Antibody variants against a Mucilaginibacter helix-turn-helix protein

The target was a helix-turn-helix protein from Mucilaginibacter.

Target sequence: MSEETRKQQLILLGKHLEALRKRQDLSFRKMAQRCEIDASDIRRYENGEINMSFFTLLELAKGLDIPLKELMTF

Starting antibody Fv, each chain numbered sequentially: VH: EVQLVQSGAEVKKPGASVKVSCKASGYTFTDYAMHWVRQAPGQGLEWIGGIVPLIGITKYRQKFQGRVTMTADTSTSTVYMELSSLRSEDTAVYYCARPLHKSYYPGGYAAFGVWGQGTLVTVSS VL: DVQVTQSPSSLSASVGDRVTITCRSSQSLKFGRNINVLSWYLHKPGKAPQLLIYEASKRASGVPDRFSGSGSGTDFTLTISSLQPEDFATYYCMQERSAPITFGQGTKVEIK

Predicted structure:
Amino acid sequence: MSEETRKQQLILLGKHLEALRKRQDLSFRKMAQRCEIDASDIRRYENGEINMSFFTLLELAKGLDIPLKELMTF
Amino acid sequence: EVQLVQSGAEVKKPGASVKVSCKASGYTFTDYAMHWVRQAPGQGLEWIGGIVPLIGITKYRQKFQGRVTMTADTSTSTVYMELSSLRSEDTAVYYCARPLHKSYYPGGYAAFGVWGQGTLVTVSS
Amino acid sequence: DVQVTQSPSSLSASVGDRVTITCRSSQSLKFGRNINVLSWYLHKPGKAPQLLIYEASKRASGVPDRFSGSGSGTDFTLTISSLQPEDFATYYCMQERSAPITFGQGTKVEIK
Repeated sequence: MSEETRKQQLILLGKHLEALRKRQDLSFRKMAQRCEIDASDIRRYENGEINMSFFTLLELAKGLDIPLKELMTF
Repeated sequence: EVQLVQSGAEVKKPGASVKVSCKASGYTFTDYAMHWVRQAPGQGLEWIGGIVPLIGITKYRQKFQGRVTMTADTSTSTVYMELSSLRSEDTAVYYCARPLHKSYYPGGYAAFGVWGQGTLVTVSS
Repeated sequence: DVQVTQSPSSLSASVGDRVTITCRSSQSLKFGRNINVLSWYLHKPGKAPQLLIYEASKRASGVPDRFSGSGSGTDFTLTISSLQPEDFATYYCMQERSAPITFGQGTKVEIK
């Protein structure tokens, strides 16, 4: 997988994450209260800045109160 | 103002293909999925599928799988829907529709807040 | 596939009447804690559909206060509190929770 393709996937996942969060009317701070991820890190994941680990994905799904499968459907 | 402007009416014979365009303006084209919905005479609304212009991923209703192709041209902010192997039951008004909220999944989370004016496609012998 | 079924298929009413249309989903439409991913549309011949209600109960911009939505999970209701002449149309519910996106069969509201 090319470096450009990897960046595109991170951006797509980040945008999907943002869309799901905003659909629930959650701020970064409110979402962070529901899981083990700092508000500033949620912002960076949404911006596609970090290749997140599987355990990070589980925590993000917890913060959104959705199954991981739904977060990964993009 | 957000607008979706579709191409004009088409008359086709069975077995042909049709390609309908939907030109978007007034918003960031790559931040929203675009969906296609049709209504045949005397029938209800039917979802055909959706596309995410950002990377071109699509989702189609199973009955159209293999006959429909959706594409996006980000340089012109235009989505296309091509339906092949046309049958008389494909006679319908075809609408493009954009979700109210930013969306990056072509198969859901899509309260359609903005609609094109519709394109009548008539399939007759 | 998630099916949504409207009731009634049609109704006759007078200007000023309260109108209630129901939509039942074969599966829960909940997303997260408090979002029900169901929307309601008004459709007149020759015009594009118009979004009335999204997320079961939220009124779209520019939609008059007489339109309201309620319900959660699998059972949803659109209410028109005082029917106006411009409200004679066909109404559709739509689930957008999972693909394929599906519409109800429609409810035609006719003048009595």

Every structure and binding outcome here came from a computed prediction, and none was measured.

The interface after light-chain E55->D was predicted to be more stable than in the starting antibody. Both glutamate and aspartate formed a salt bridge from CDR-L2 to target R23. The shorter acid may have held that arginine in a better geometry, although the contacts alone did not explain the gain. The mutation was kept.

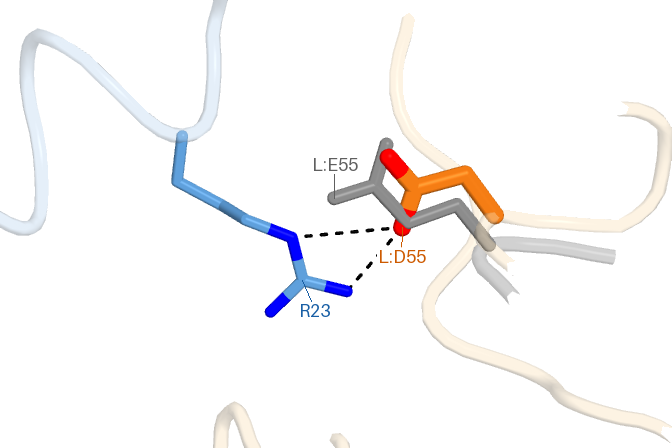
Light-chain E55->D beside target R23, with the old side chain gray, the new one orange and the target's residues blue. Each close-up shows one of several predicted models, with close polar atoms joined by dashes; the discussion ignores those that don't recur across predictions.

Relative to the best design so far, light-chain R97->T was expected to bind worse, and it was dropped. The CDR-L3 arginine had formed a salt bridge with target E70, whereas the short, neutral threonine made no lasting contact. Light-chain F31 also lost its packing against target R23.

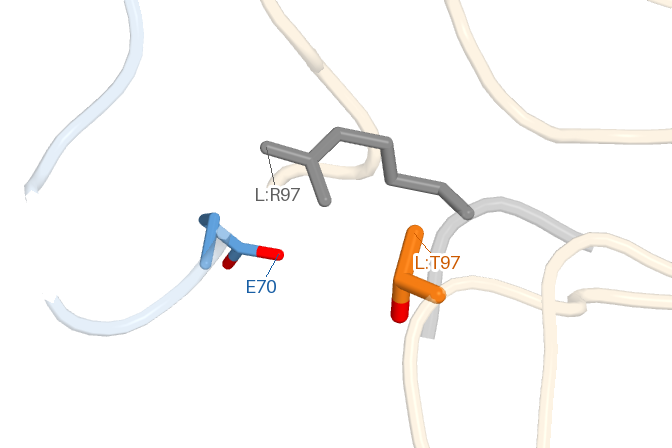
Light-chain R97->T near target E70.

Heavy-chain Y104->R with light-chain G32->N and R97->F produced much looser predicted binding and was discarded. Heavy-chain Y104 had rested against target K15 and A19, light-chain G32 had grazed target Q24, L64, D65 and I66, and light-chain R97 had paired with target E70. The variant could not be placed reliably. A positive charge beside the target lysine, crowding at the glycine and loss of the salt bridge were all possible causes.

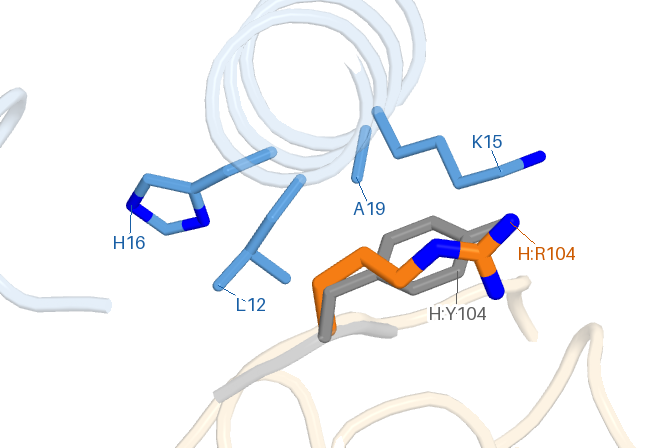
Heavy-chain Y104->R, overlaid on the earlier design's pose, with target L12, K15, H16 and A19.

The modelled interface after light-chain F31->I, N34->H and E96->S was far less stable, so none was kept. On the light chain, F31 had packed against target L20, R23, Q24 and I66, N34 had no steady partner, and E96 had formed a salt bridge with target R23. Serine could not supply that charge, but with no dependable structure the blame remained unassigned.

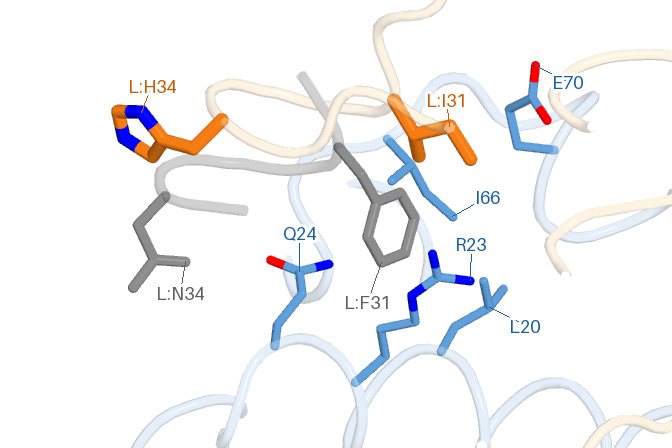
Light-chain F31->I and N34->H with target L20, R23, Q24, I66 and E70.

Compared with the best design so far, light-chain G32->K, R33->G and N34->L together were predicted to bind far worse and were rejected. Light-chain R33 had lain against target R34 and formed a salt bridge with target D65. The new binding arrangement was uncertain, but removing that arginine and shifting the flexible glycine along CDR-L1 may have disrupted the loop's fit.

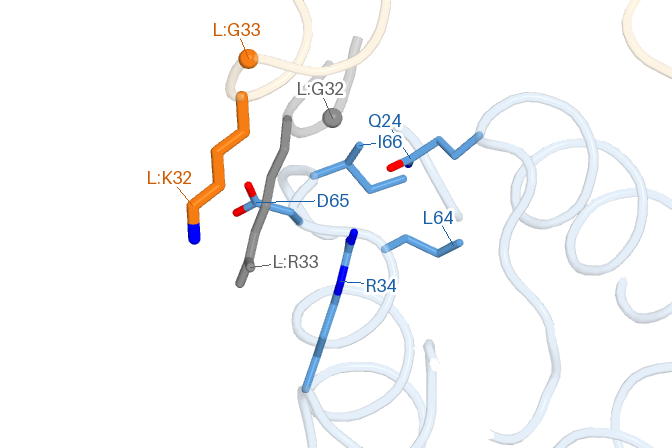
Light-chain G32->K and R33->G, overlaid on the earlier design's pose, with target Q24, R34, L64, D65 and I66.

Heavy-chain K102->L with light-chain V37->L gave tighter predicted binding, and both were carried forward. The CDR-H3 lysine had only brushed target A19, while leucine packed against target E18 and A19. Light-chain position 37 stayed at the fringe of target R23. Better nonpolar packing on the helix seemed the likelier explanation, though neither mutation was tested alone.

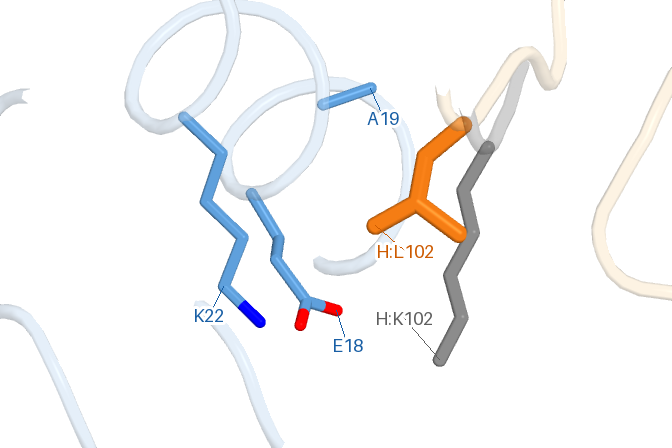
Heavy-chain K102->L with target E18, A19 and K22.

After heavy-chain D31->E and I55->F with light-chain F31->H, the computed interface was more stable, and this became the best design so far. In CDR-H2, isoleucine had packed only on target L12, whereas phenylalanine covered target Q8, I11 and L12, and heavy-chain I57 joined it on that leucine. The light-chain histidine traded phenylalanine's packing for a hydrogen bond to target E70. Heavy-chain position 31 lost a faint contact with target K15, and heavy-chain Y104 stopped packing on target A19. The broader CDR-H2 coverage and the hydrogen bond may together have outweighed these losses.

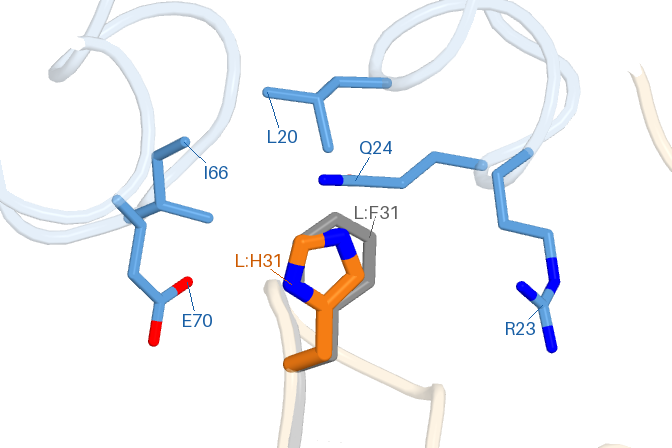
Light-chain F31->H with target L20, R23, Q24, I66 and E70.

Against that design, heavy-chain F55->G with light-chain D55->E and E96->Q was expected to bind far worse and was dropped. Glycine left only a slight touch on target Q8, and heavy-chain I57 came away from target L12. Light-chain E55 still paired with target R23, but neutral light-chain Q96 did not. A backbone hydrogen bond gained between heavy-chain Y109 and target R23 apparently could not offset the lost packing and charge.

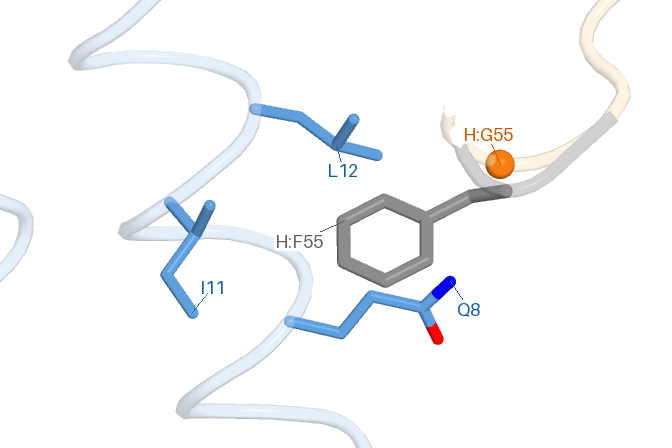
Heavy-chain F55->G with target Q8, I11 and L12.

Heavy-chain Y104->R with light-chain G32->S led to much looser modelled binding and was not kept. No trustworthy pose emerged. The tyrosine had lain along target K15, where arginine might be repelled, while even serine might have crowded the glycine's close approach to the target around D65. Either could have been responsible.

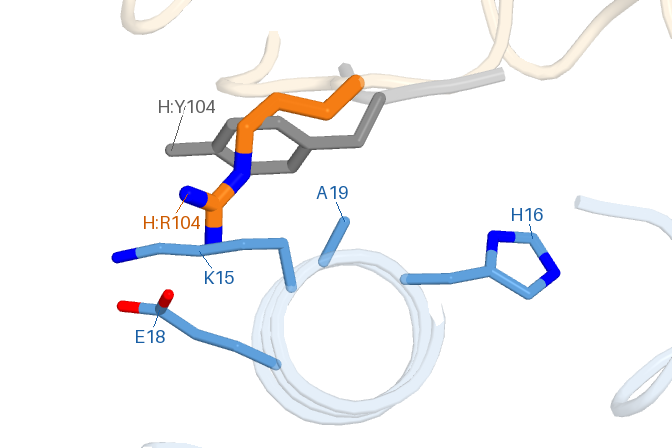
Heavy-chain Y104->R, overlaid on the earlier design's pose, with target K15, H16, E18 and A19.

The interface after heavy-chain Y104->D with light-chain H31->R and G32->N was predicted to be far less stable, and the design was discarded. Its contacts could not be established. Aspartate near target K15 and arginine near target E70 looked complementary in charge, but they replaced a packed ring and a hydrogen-bonding histidine, and the loop glycine was lost too.

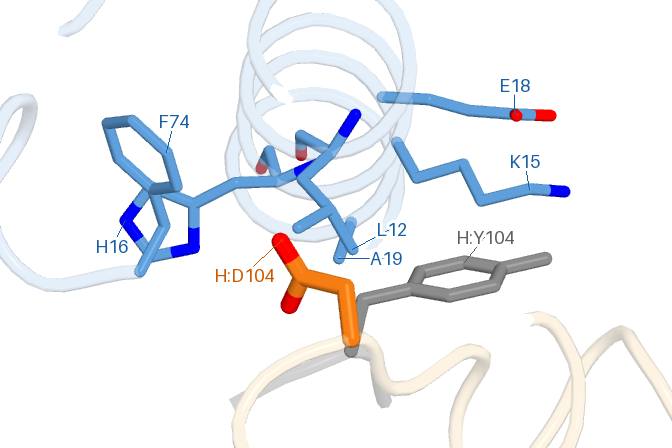
Heavy-chain Y104->D with target L12, K15, H16, E18, A19 and F74.

Relative to the best design so far, heavy-chain F55->M was predicted to bind worse, so phenylalanine stayed. Methionine still packed against target I11 and L12 but no longer against Q8. A flexible hydrophobic chain apparently covered this helix face less well than a broad, rigid ring.

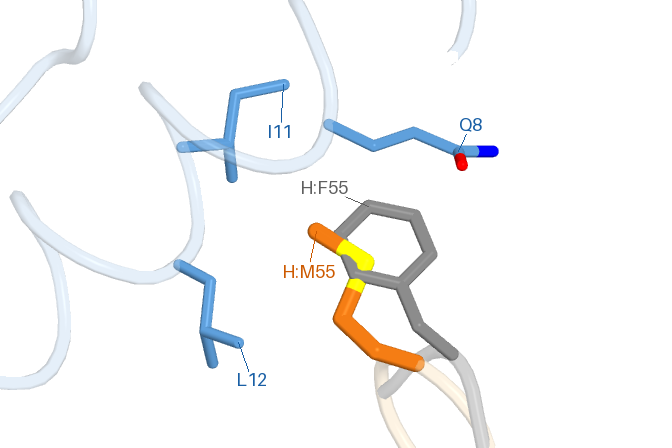
Heavy-chain F55->M with target Q8, I11 and L12.

Light-chain H31->S produced roughly equivalent predicted binding, and histidine was retained. Serine also hydrogen-bonded to target E70, suggesting that the polar contact mattered more here than the size of the side chain.

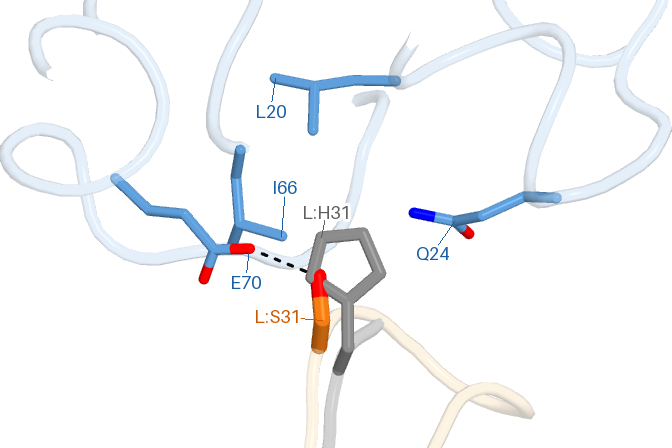
Light-chain H31->S with target L20, Q24, I66 and E70.

With heavy-chain Y105->T and Y109->W plus light-chain R97->N, the modelled interface was far less stable, and all were rejected. The threonine kept target F74 but exchanged T73 for H16, while the tryptophan kept target L20 but exchanged H16 for R23. The asparagine lost the salt bridge to target E70, and light-chain E96 lost its bridge to target R23. Those broken charge pairs plausibly cost more than some new packing elsewhere returned.

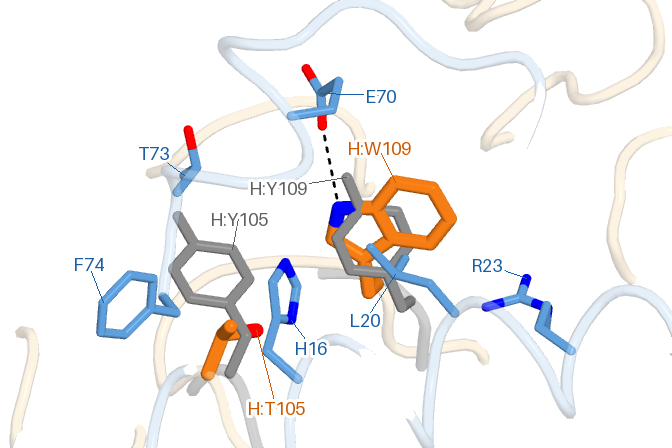
Heavy-chain Y109->W and Y105->T with target H16, L20, R23, E70, T73 and F74.

Compared with the best design so far, heavy-chain F55->Y and Y104->D with light-chain G32->H were expected to bind far worse and were dropped. The pose was too uncertain to interpret. The mutations added a hydroxyl to the ring that had covered target I11 and L12, removed the ring beside target K15, and put bulk where glycine had skimmed the target, so several causes were possible.

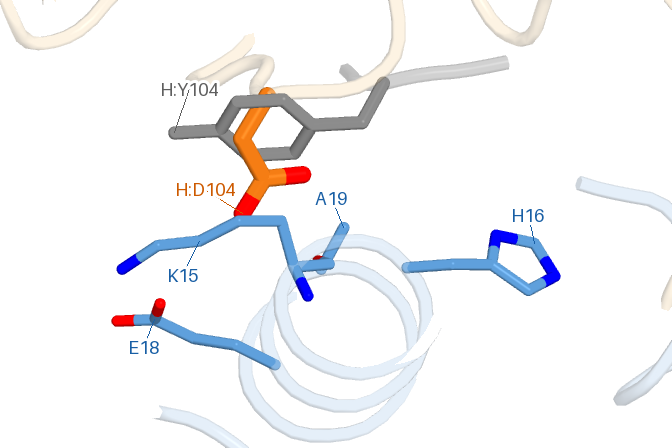
Heavy-chain Y104->D with target K15, H16, E18 and A19.

Heavy-chain F55->I with light-chain R33->N and E96->K gave much looser computed binding and was set aside. Again there was no reliable placement. Turning an acidic partner of target R23 into lysine probably introduced repulsion, on top of removing the CDR-H2 ring and the arginine that had paired with target D65.

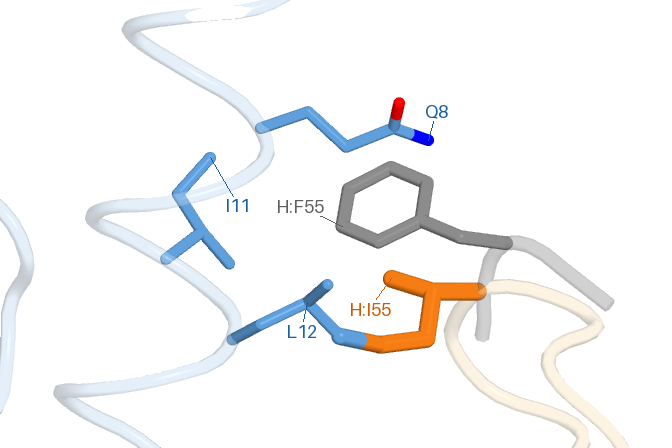
Heavy-chain F55->I with target Q8, I11 and L12.

The interface after heavy-chain I57->L and light-chain R33->Y was predicted to be about as stable as before, and neither was adopted. Leucine sat on target L12 as isoleucine had. Tyrosine gave up the salt bridge to target D65 but removed a like charge beside target R34. It packed against target L26, R34, G63, L64 and D65, hydrogen-bonded to the backbone of target K62 and G63, and made a backbone hydrogen bond with target Q24. Gains and losses may have cancelled.

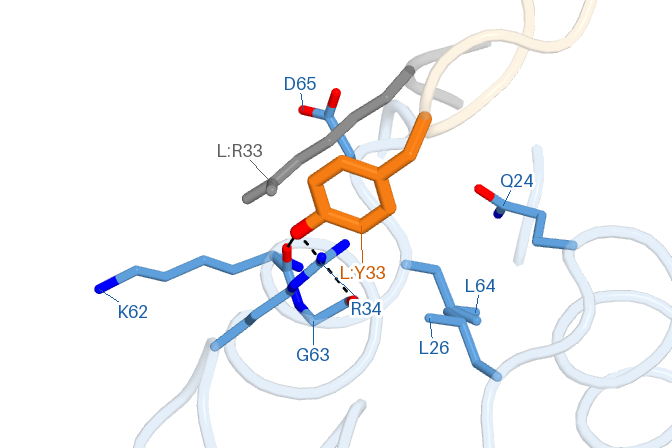
Light-chain R33->Y with target Q24, L26, R34, K62, G63, L64 and D65.

Relative to the best design so far, heavy-chain Y104->L was predicted to bind far worse and was rejected. Both residues packed against target K15, so the contacts did not explain the drop. As a lone mutation, it suggested that tyrosine's flat ring or hydroxyl supplied something that hydrophobicity alone could not.

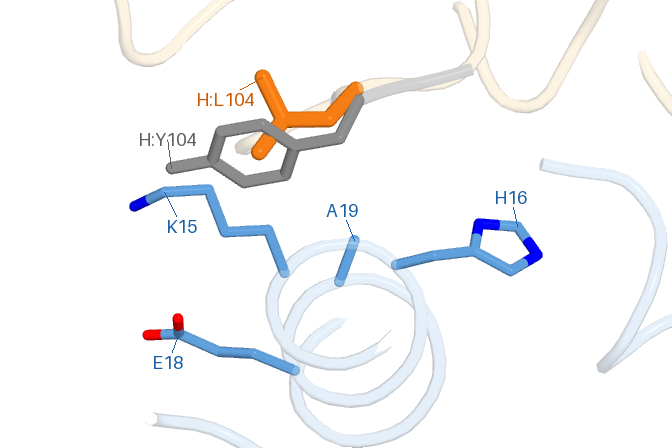
Heavy-chain Y104->L with target K15, H16, E18 and A19.

The best design overall carried heavy-chain D31->E, I55->F and K102->L with light-chain F31->H, V37->L and E55->D. Its interface was modelled with confidence, and it was predicted to bind far better than the starting antibody.

Final sequence: VH: EVQLVQSGAEVKKPGASVKVSCKASGYTFTEYAMHWVRQAPGQGLEWIGGIVPLFGITKYRQKFQGRVTMTADTSTSTVYMELSSLRSEDTAVYYCARPLHLSYYPGGYAAFGVWGQGTLVTVSS VL: DVQVTQSPSSLSASVGDRVTITCRSSQSLKHGRNINLLSWYLHKPGKAPQLLIYDASKRASGVPDRFSGSGSGTDFTLTISSLQPEDFATYYCMQERSAPITFGQGTKVEIK

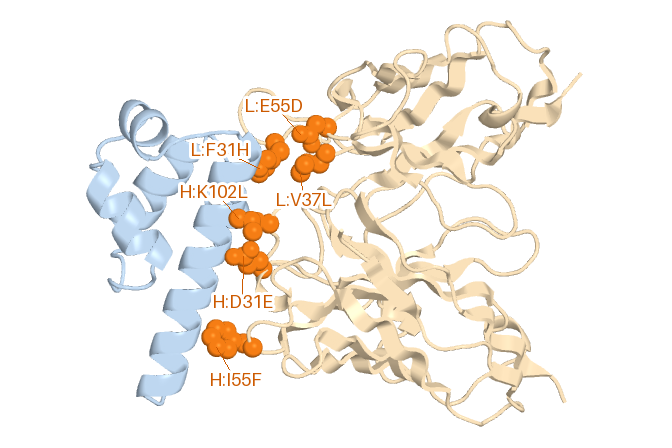
The whole final complex, with the target pale blue, the binder pale orange and side chains that differ from the start as orange spheres.

On the heavy chain, the predictions favored aromatic and nonpolar side chains along the target helix from Q8 to R23. The clearest cases were F55 over target Q8, I11 and L12, where methionine fell short, and Y104 against target K15, where leucine fell far short. With less direct support, they favored heavy-chain L102 near target E18 and K22, and keeping heavy-chain Y105 on target T73 and F74 and heavy-chain Y109 on target H16 and L20.

On the light chain, they favored charge pairing and hydrogen bonds: acidic D55 and E96 around target R23, and R97 plus histidine or serine at 31 facing target E70. Light-chain position 33 appeared to accept arginine or tyrosine. The predictions argued against replacing heavy-chain Y104 or light-chain R97. Every design that replaced light-chain G32 or E96 also fared far worse, although neither was ever changed alone.